Target, a DAC domain-containing protein from Acidianus: MNLNPLIAIDVNSNIDYLTLFKFISSLKRKFKNIDIAFVIGDGSIIKVGKDEVFRISDSFSVIELMKNFKTIIDDERKKQKFNINNLLKLKKELHRSVMIIVSDKKINSSDEIIFTFDGKKIRLLKGN

Starting design, a 69-residue minibinder: DAWIAFEVSELKKYGVRVTVSPDGITYEFESPDENPPEFAGESDDERFDRFVSAFIRFMEFAYDHKMNQ

Folding the sequences together gives this model.
């Protein structure tokens, strides 16, 4: 399989960390290289320096990064509306085949192959 | 519309529930906590891994379908 998924983690989501750890671990067993982006609730992508994407060697590091970003950013970005436009641009720029958005917010999909995981269900929404 | 009916039939094999509404078509995988074990002695970790494996197969199906259009 030649999928190269991009995983976008909504830092403001209230998703059980053990569940997220298991989800990422299962994906890493299937795909050698997983690219991770972190977003705040309004869809803004978190940057460290100029880097928007992190290639992370293990699933524990993903959880620790999410916790650290949540601590640093949560008071300033208490947004109710999730806008995926920045993530769509990133997916296109990186030529990623699929994107998985980890978030407990409602997300409207487009013609792109985009899946959401809210800690319980995985969804793909296709329009008529 | 025949494509939707065919897609639903194939997707049931992957444990996917399809909901059709005026706003679109939603494909859902339920978590293992909401579905029974497939065999006696299956652990929670095994059920979760089976759930993610089914998702990966569906993701492959969706990618192949788009690439073959």
């Amino acid at each position: 399989m030649n999928l190269n998924p991009l995983i976008a983690i909504d830092v403001n989501s209230n998703i059980d960390y053990l569940t997220l750890f298991k989800f990422i671990s299962s994906l890493k067993r299937k795909f050698k290289n997983i690219d991770i982006a972190f977003v705040i609730g309004d869809g803004s992508i978190i940057k460290v320096g100029k880097d928007e994407v992190f290639r992370i060697s293990d699933s524990f590091s993903v959880i620790e990064l999410m916790k650290n970003f949540k601590t640093i950013i949560d008071d300033e970005r208490k947004k109710q509306k999730f806008n995926i436009n920045n993530l769509l641009k990133l997916k296109k720029e990186l030529h990623r085949s699929v994107m998985i958005i980890v978030s407990d917010k409602k997300i409207n999909s487009s013609d792109e192959i985009i899946f959401t995981f809210d800690g319980k269900k995985i969804r793909l929404l296709k329009g008529n | 519309d025949a494509w939707i009916a065919f897609e639903v039939s194939e997707l049931k094999k992957y444990g996917v529930r399809v909901t059709v509404s005026p706003d679109g078509i939603t494909y859902e995988f339920e978590s293992p906590d909401e579905n029974p074990p497939e065999f006696a002695g299956e652990s929670d970790d095994e059920r979760f891994d089976r759930f993610v494996s089914a998702f990966i197969r569906f993701m492959e199906f969706a990618y192949d379908h788009k690439m073959n259009q």

The site has two parts. A target strand and its flanking loops, from K120 to K126, offer backbone hydrogen bonds and several positive side chains to the binder's second strand. Beside them lies a hydrophobic surface that includes target F23, F31, I100, F115 and I122. The binder's second helix covers this surface with F48, F51, V52, F55, I56, F58 and M59, while binder D45 and D49 form salt bridges with target K22 and R29.

All structures here are computer models, and every outcome is a prediction from scoring them, with nothing measured. Each candidate is made from the current lead and compared with it, beginning with the starting design.

What does P22→D do in a binder loop? Computed binding stays about the same, and the change is set aside. Proline only grazes target N128, and aspartate finds no steady partner. Binder D23 gains a salt bridge with target K106, to no evident benefit.

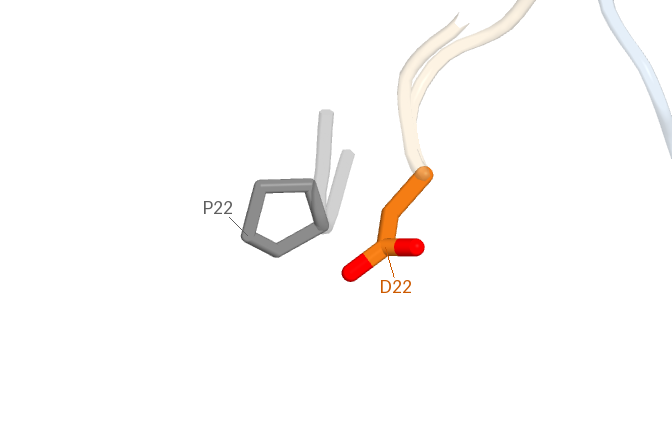
P22→D, with the old binder laid onto the new pose, the old side chain gray and the new one orange; target residues, blue in close-ups, are too distant to be drawn here. Only one of the repeated predictions is pictured each time, with dashes for its possible hydrogen bonds; the text follows the consensus of the predictions, so the two can differ.

How does H65→L fare in the second helix? It is predicted to leave binding much as it is, so H65 stays. Histidine brushes target K126, whereas leucine has no lasting contact, so its hydrophobic surface probably goes unused. Elsewhere, binder M59 gains packing against target I100.

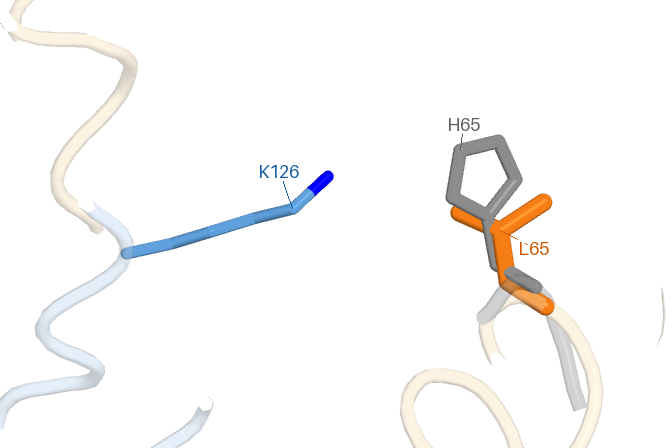
H65→L beside target K126.

Does K66→R, one positive side chain for another, make a difference? The candidate is level by the score, and lysine remains. From the second helix, both residues hydrogen-bond to the backbone of target D111 and rest against target I113. Arginine seems to do the same job, although it brings its charge near target K126.

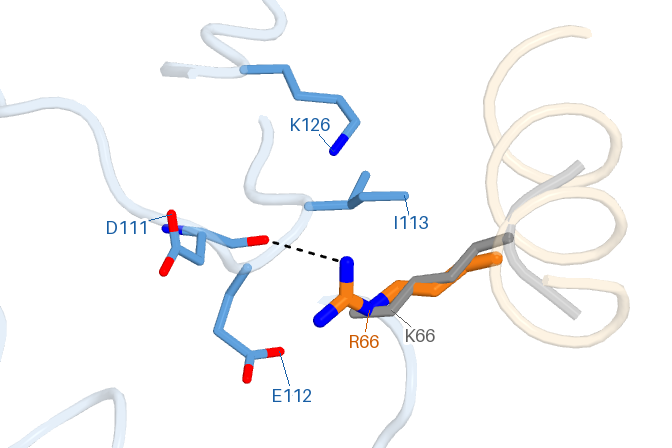
K66→R with target D111, E112, I113 and K126.

What follows from F58→M on the helix's hydrophobic face? There is no clear predicted gain or loss, and F58 is kept. Phenylalanine lies against target F115 and L124, while methionine reaches only F115. The strand pairing also shifts, with binder I25 now bonding to and packing against target L124, which may compensate.

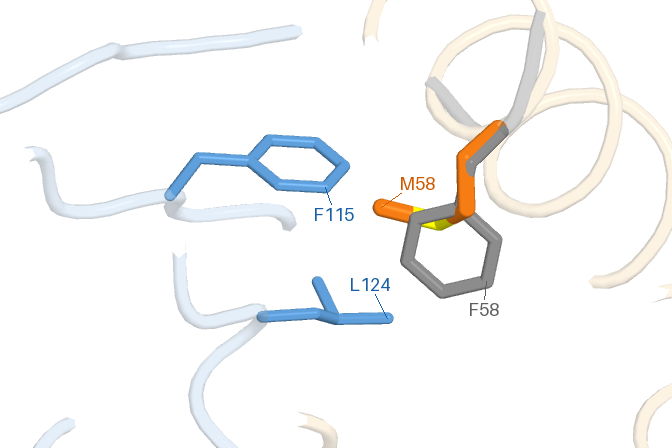
F58→M with target F115 and L124.

How does the complex respond to R17→K in the binder's first strand? Its predicted stability holds steady, as does the current lead. Arginine sits near the like charge of target K121, and lysine has no steady target contact. Any repulsion relieved is probably small.

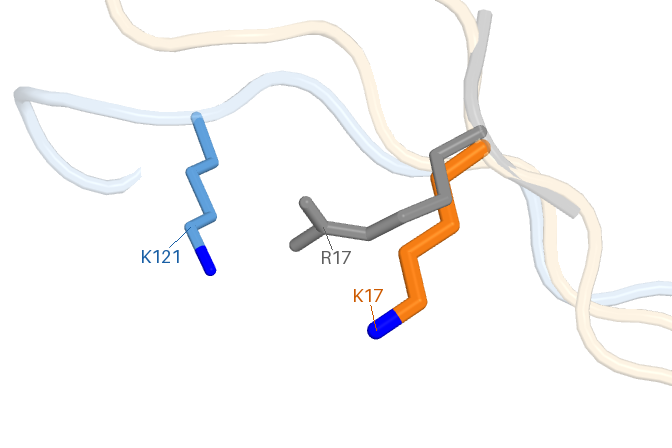
R17→K near target K121.

What about a polar replacement in the helix, H65→N? Computed binding hardly moves, and the change is dropped. Asparagine loses the light touch on target K126, and binder I25 switches its backbone bond from target K126 to L124. With histidine, leucine and asparagine all comparable, position 65 appears to contribute little.

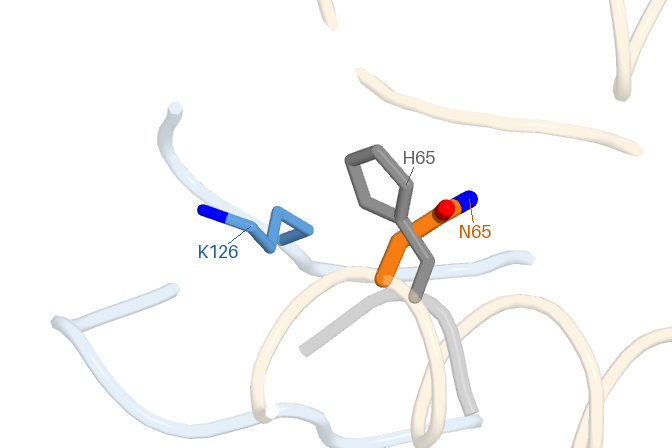
H65→N beside target K126.

Does the added bulk of A62→V matter? It proves about neutral by the score, so alanine stays. Alanine skims target I113 and F115 from the second helix, and valine packs properly against I113. That closer fit brings no clear predicted advantage.

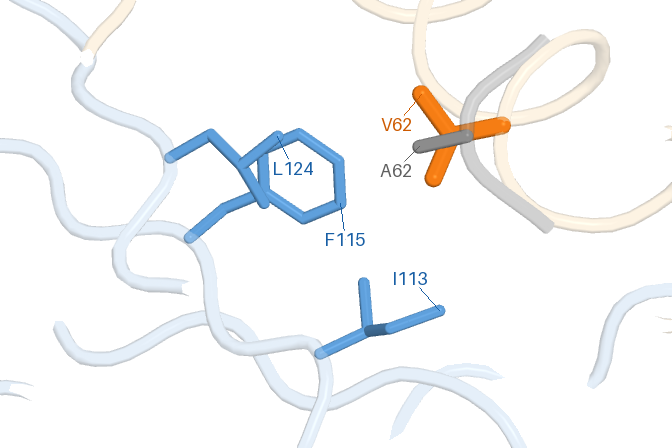
A62→V with target I113, F115 and L124.

What happens next door with Y63→I? Predicted binding is essentially unchanged, and tyrosine is retained. Its ring contacts target L3 and S97, while isoleucine contacts target L3, V98 and I113. One way of covering this largely hydrophobic patch seems as good as the other.

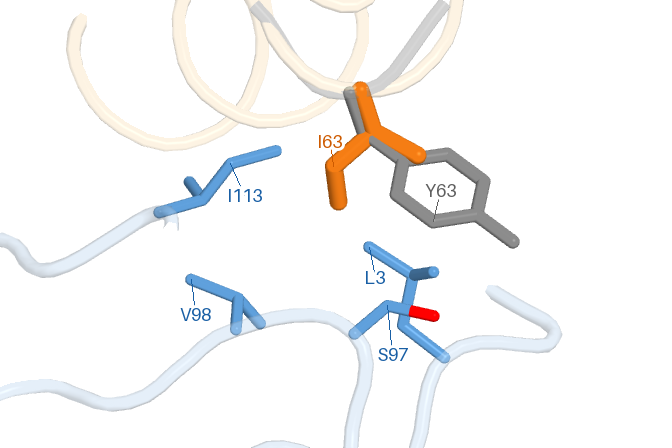
Y63→I with target L3, S97, V98 and I113.

How does M59→F play out within the helix's contact face? It is predicted to weaken binding and is rejected. Methionine fits among target F31, V98 and F115. The phenylalanine candidate cannot be placed reliably, so its contacts are unknown. A rigid ring may fit poorly where a flexible chain sits, but that is conjecture.

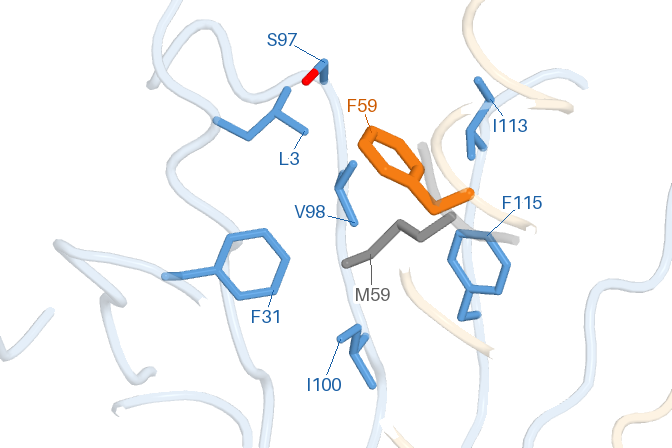
M59→F with target L3, F31, S97, V98, I100, I113 and F115.

And the opposite exchange earlier in the helix, F48→M? Computed binding goes up, and this candidate becomes the current lead. Phenylalanine lies against target T19, K22 and F23, and methionine keeps K22 and F23. Binder E30 gains packing with target K120 and K121, while binder I56 and M59 lose target L27 and V98, respectively. The flexible side chain may let the binder settle differently against the target helix.

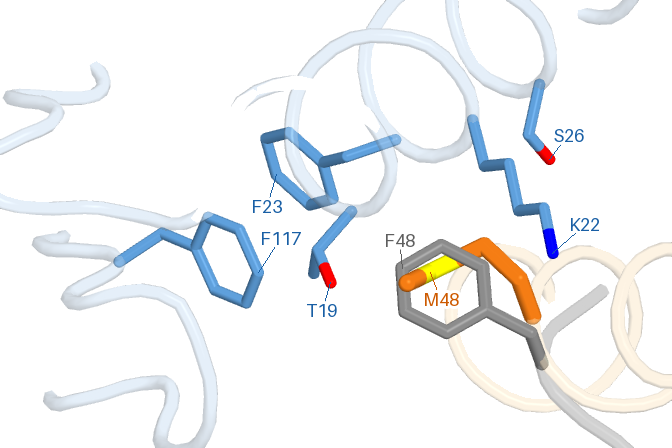
F48→M with target T19, K22, F23, S26 and F117.

What does T26→M bring to the second strand? It brings a predicted loss, so threonine stays. Methionine keeps threonine's contact with target R123 and adds target L125, but the binder's loop contacts rearrange and its D33 loses a salt bridge with target K120. That disturbance may outweigh the extra packing, though the contacts do not settle the cause.

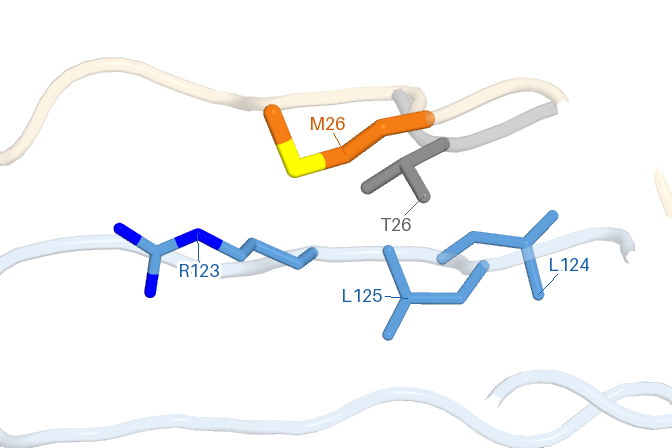
T26→M with target R123, L124 and L125.

What is the effect of E30→L, in the loop after that strand? It is predicted to stabilize the complex and joins F48→M in the current lead. Glutamate rests against target K120 and K121, yet leucine has no steady contact, so the benefit is presumably indirect. Binder Y27 moves its backbone pairing from target L124 to I122, binder T26 meets target K121, and the backbone of binder P22 bonds to target K126. The salt bridge from binder E28 to target K121 is lost.

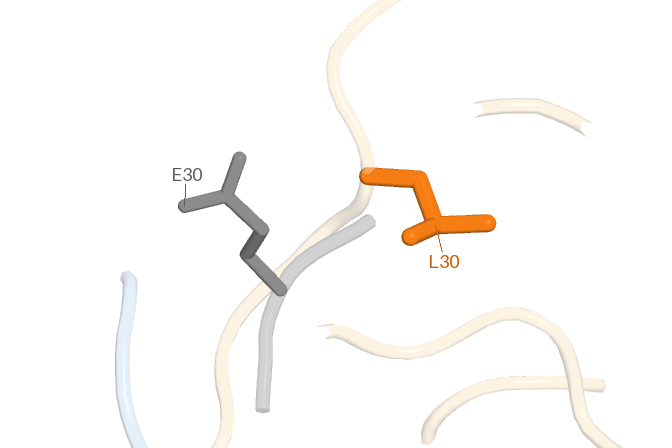
E30→L, with the old binder overlaid on the new pose and no target residue near enough to draw.

How does the second strand take I25→Q? Computed binding goes down sharply, and I25 is kept. Isoleucine pairs through its backbone with target L124, whereas glutamine pairs with target K126. Binder Y27 returns to target L124, and binder P22 loses its hydrogen bond, undoing much of the arrangement that came with E30→L. Isoleucine, hydrophobic and branched at its beta carbon, suits strands and may hold this one in place.

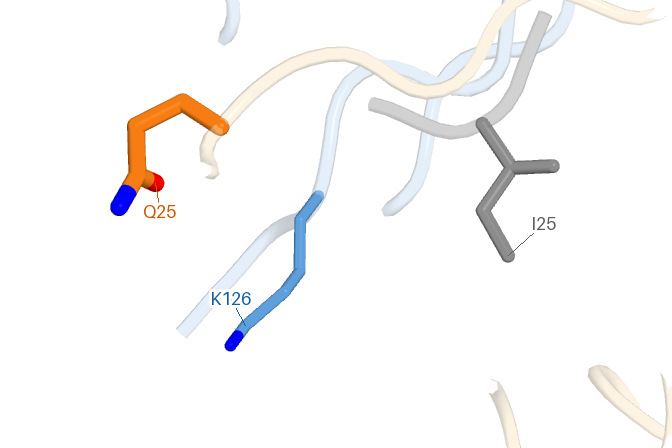
I25→Q near target K126, with the old binder overlaid on the new pose.

What comes of reversing a charge with K66→E? The candidate is inferior by the score and is discarded. Glutamate still touches target I113 and gains a salt bridge with target K126, but it cannot donate lysine's hydrogen bond to the backbone of target D111. Binder P22 also loses its bond to target K126. Since arginine keeps the D111 bond and is tolerated, a positively charged donor seems more useful here than the new salt bridge.

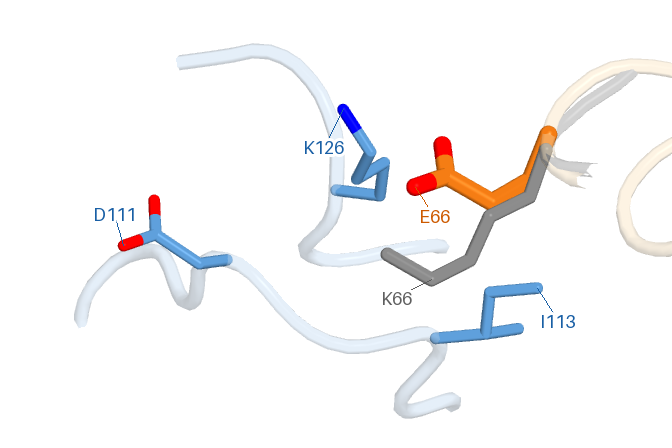
K66→E with target D111, I113 and K126.

Where does Y27→I leave the second strand? It is predicted to strengthen binding and is carried forward with F48→M + E30→L. Both residues pair with the backbone of target I122 and pack against that residue. The new contacts lie alongside: binder E28 gains packing and a salt bridge with target K120, and the backbone of binder F29 bonds to the same lysine. A smaller, strand-favoring residue may help these neighbors approach.

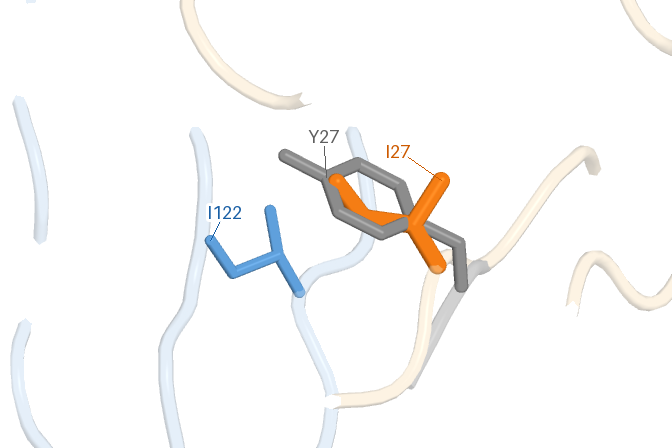
Y27→I against target I122.

Does removing a loop charge with D23→Q alter anything? Predicted binding is about the same, and the current lead stands. Aspartate and glutamine alike make only glancing contact with target R123, L124 and K126, which suggests the charge is little used.

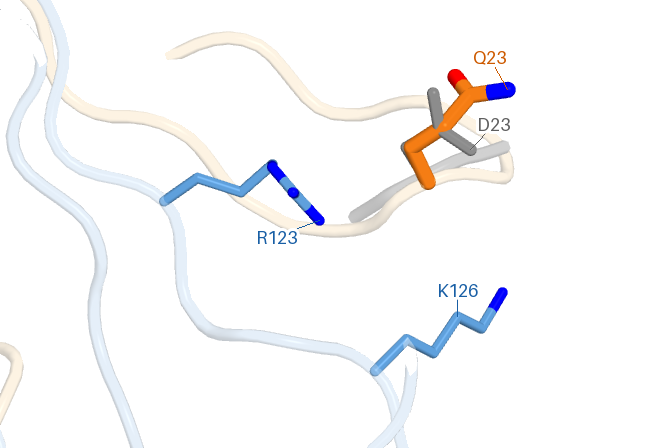
D23→Q with target R123 and K126.

What about adding a charge to the strand with T26→D? The result is roughly a tie by the score, so threonine remains. Aspartate trades contact with target K121 for packing and a salt bridge with target R123. A negative charge suits this positive stretch, but the exchange appears to be an even one.

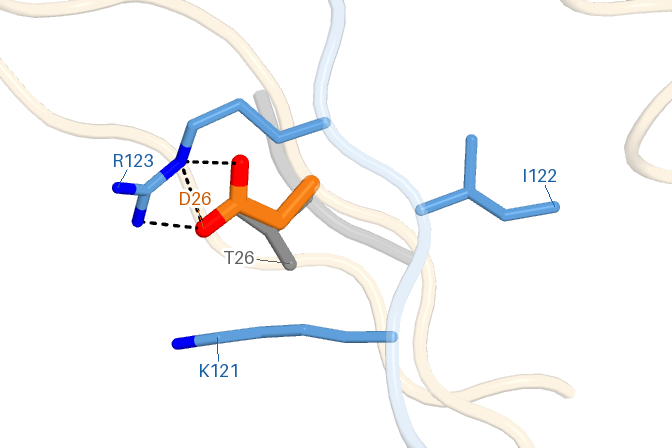
T26→D with target K121, I122 and R123.

The best design overall carries F48→M + E30→L + Y27→I. It shows a large predicted gain over the start, and its interface is modelled with confidence.

Its sequence: DAWIAFEVSELKKYGVRVTVSPDGITIEFLSPDENPPEFAGESDDERMDRFVSAFIRFMEFAYDHKMNQ

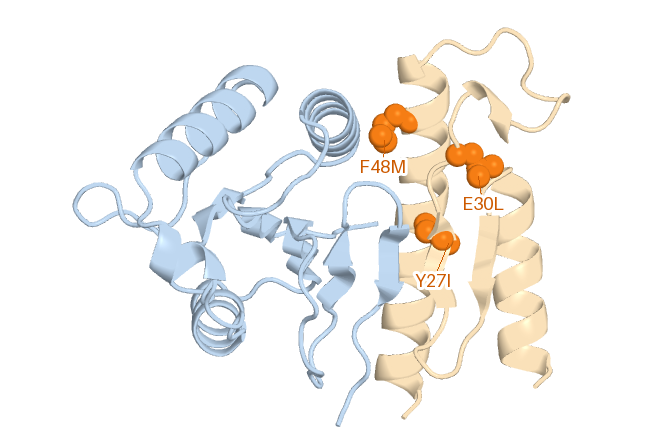
The whole final complex, with the target pale blue, the binder pale orange, and binder I27, L30 and M48 as orange spheres.

The predictions favor a binder that lays a hydrophobic helix across the target and pairs a strand beside it. On the helix, binder F51, V52, F55, I56, F58 and M59 cover the surface around target F23, F31, F115 and I122, though most of these positions are supported by contacts alone. Methionine is preferred to phenylalanine at binder positions 48 and 59, while either serves at 58. At the rim, acidic binder D45 and D49 meet target K22 and R29, and position 66 favors lysine or arginine, which can bond to the backbone of target D111.

Along the binder's strand, the predictions favor isoleucine at 25 and 27, with leucine over glutamate at loop position 30. This combination pairs the binder's backbone with target I122 and K120 and lets binder E28 form a salt bridge with K120. The changes to avoid in the binder are glutamine at 25 above all, then methionine at 26, phenylalanine at 59 and glutamate at 66. Those tried at 17, 22, 23, 62, 63 and 65 make little difference, and an added contact or salt bridge does not by itself ensure a predicted gain.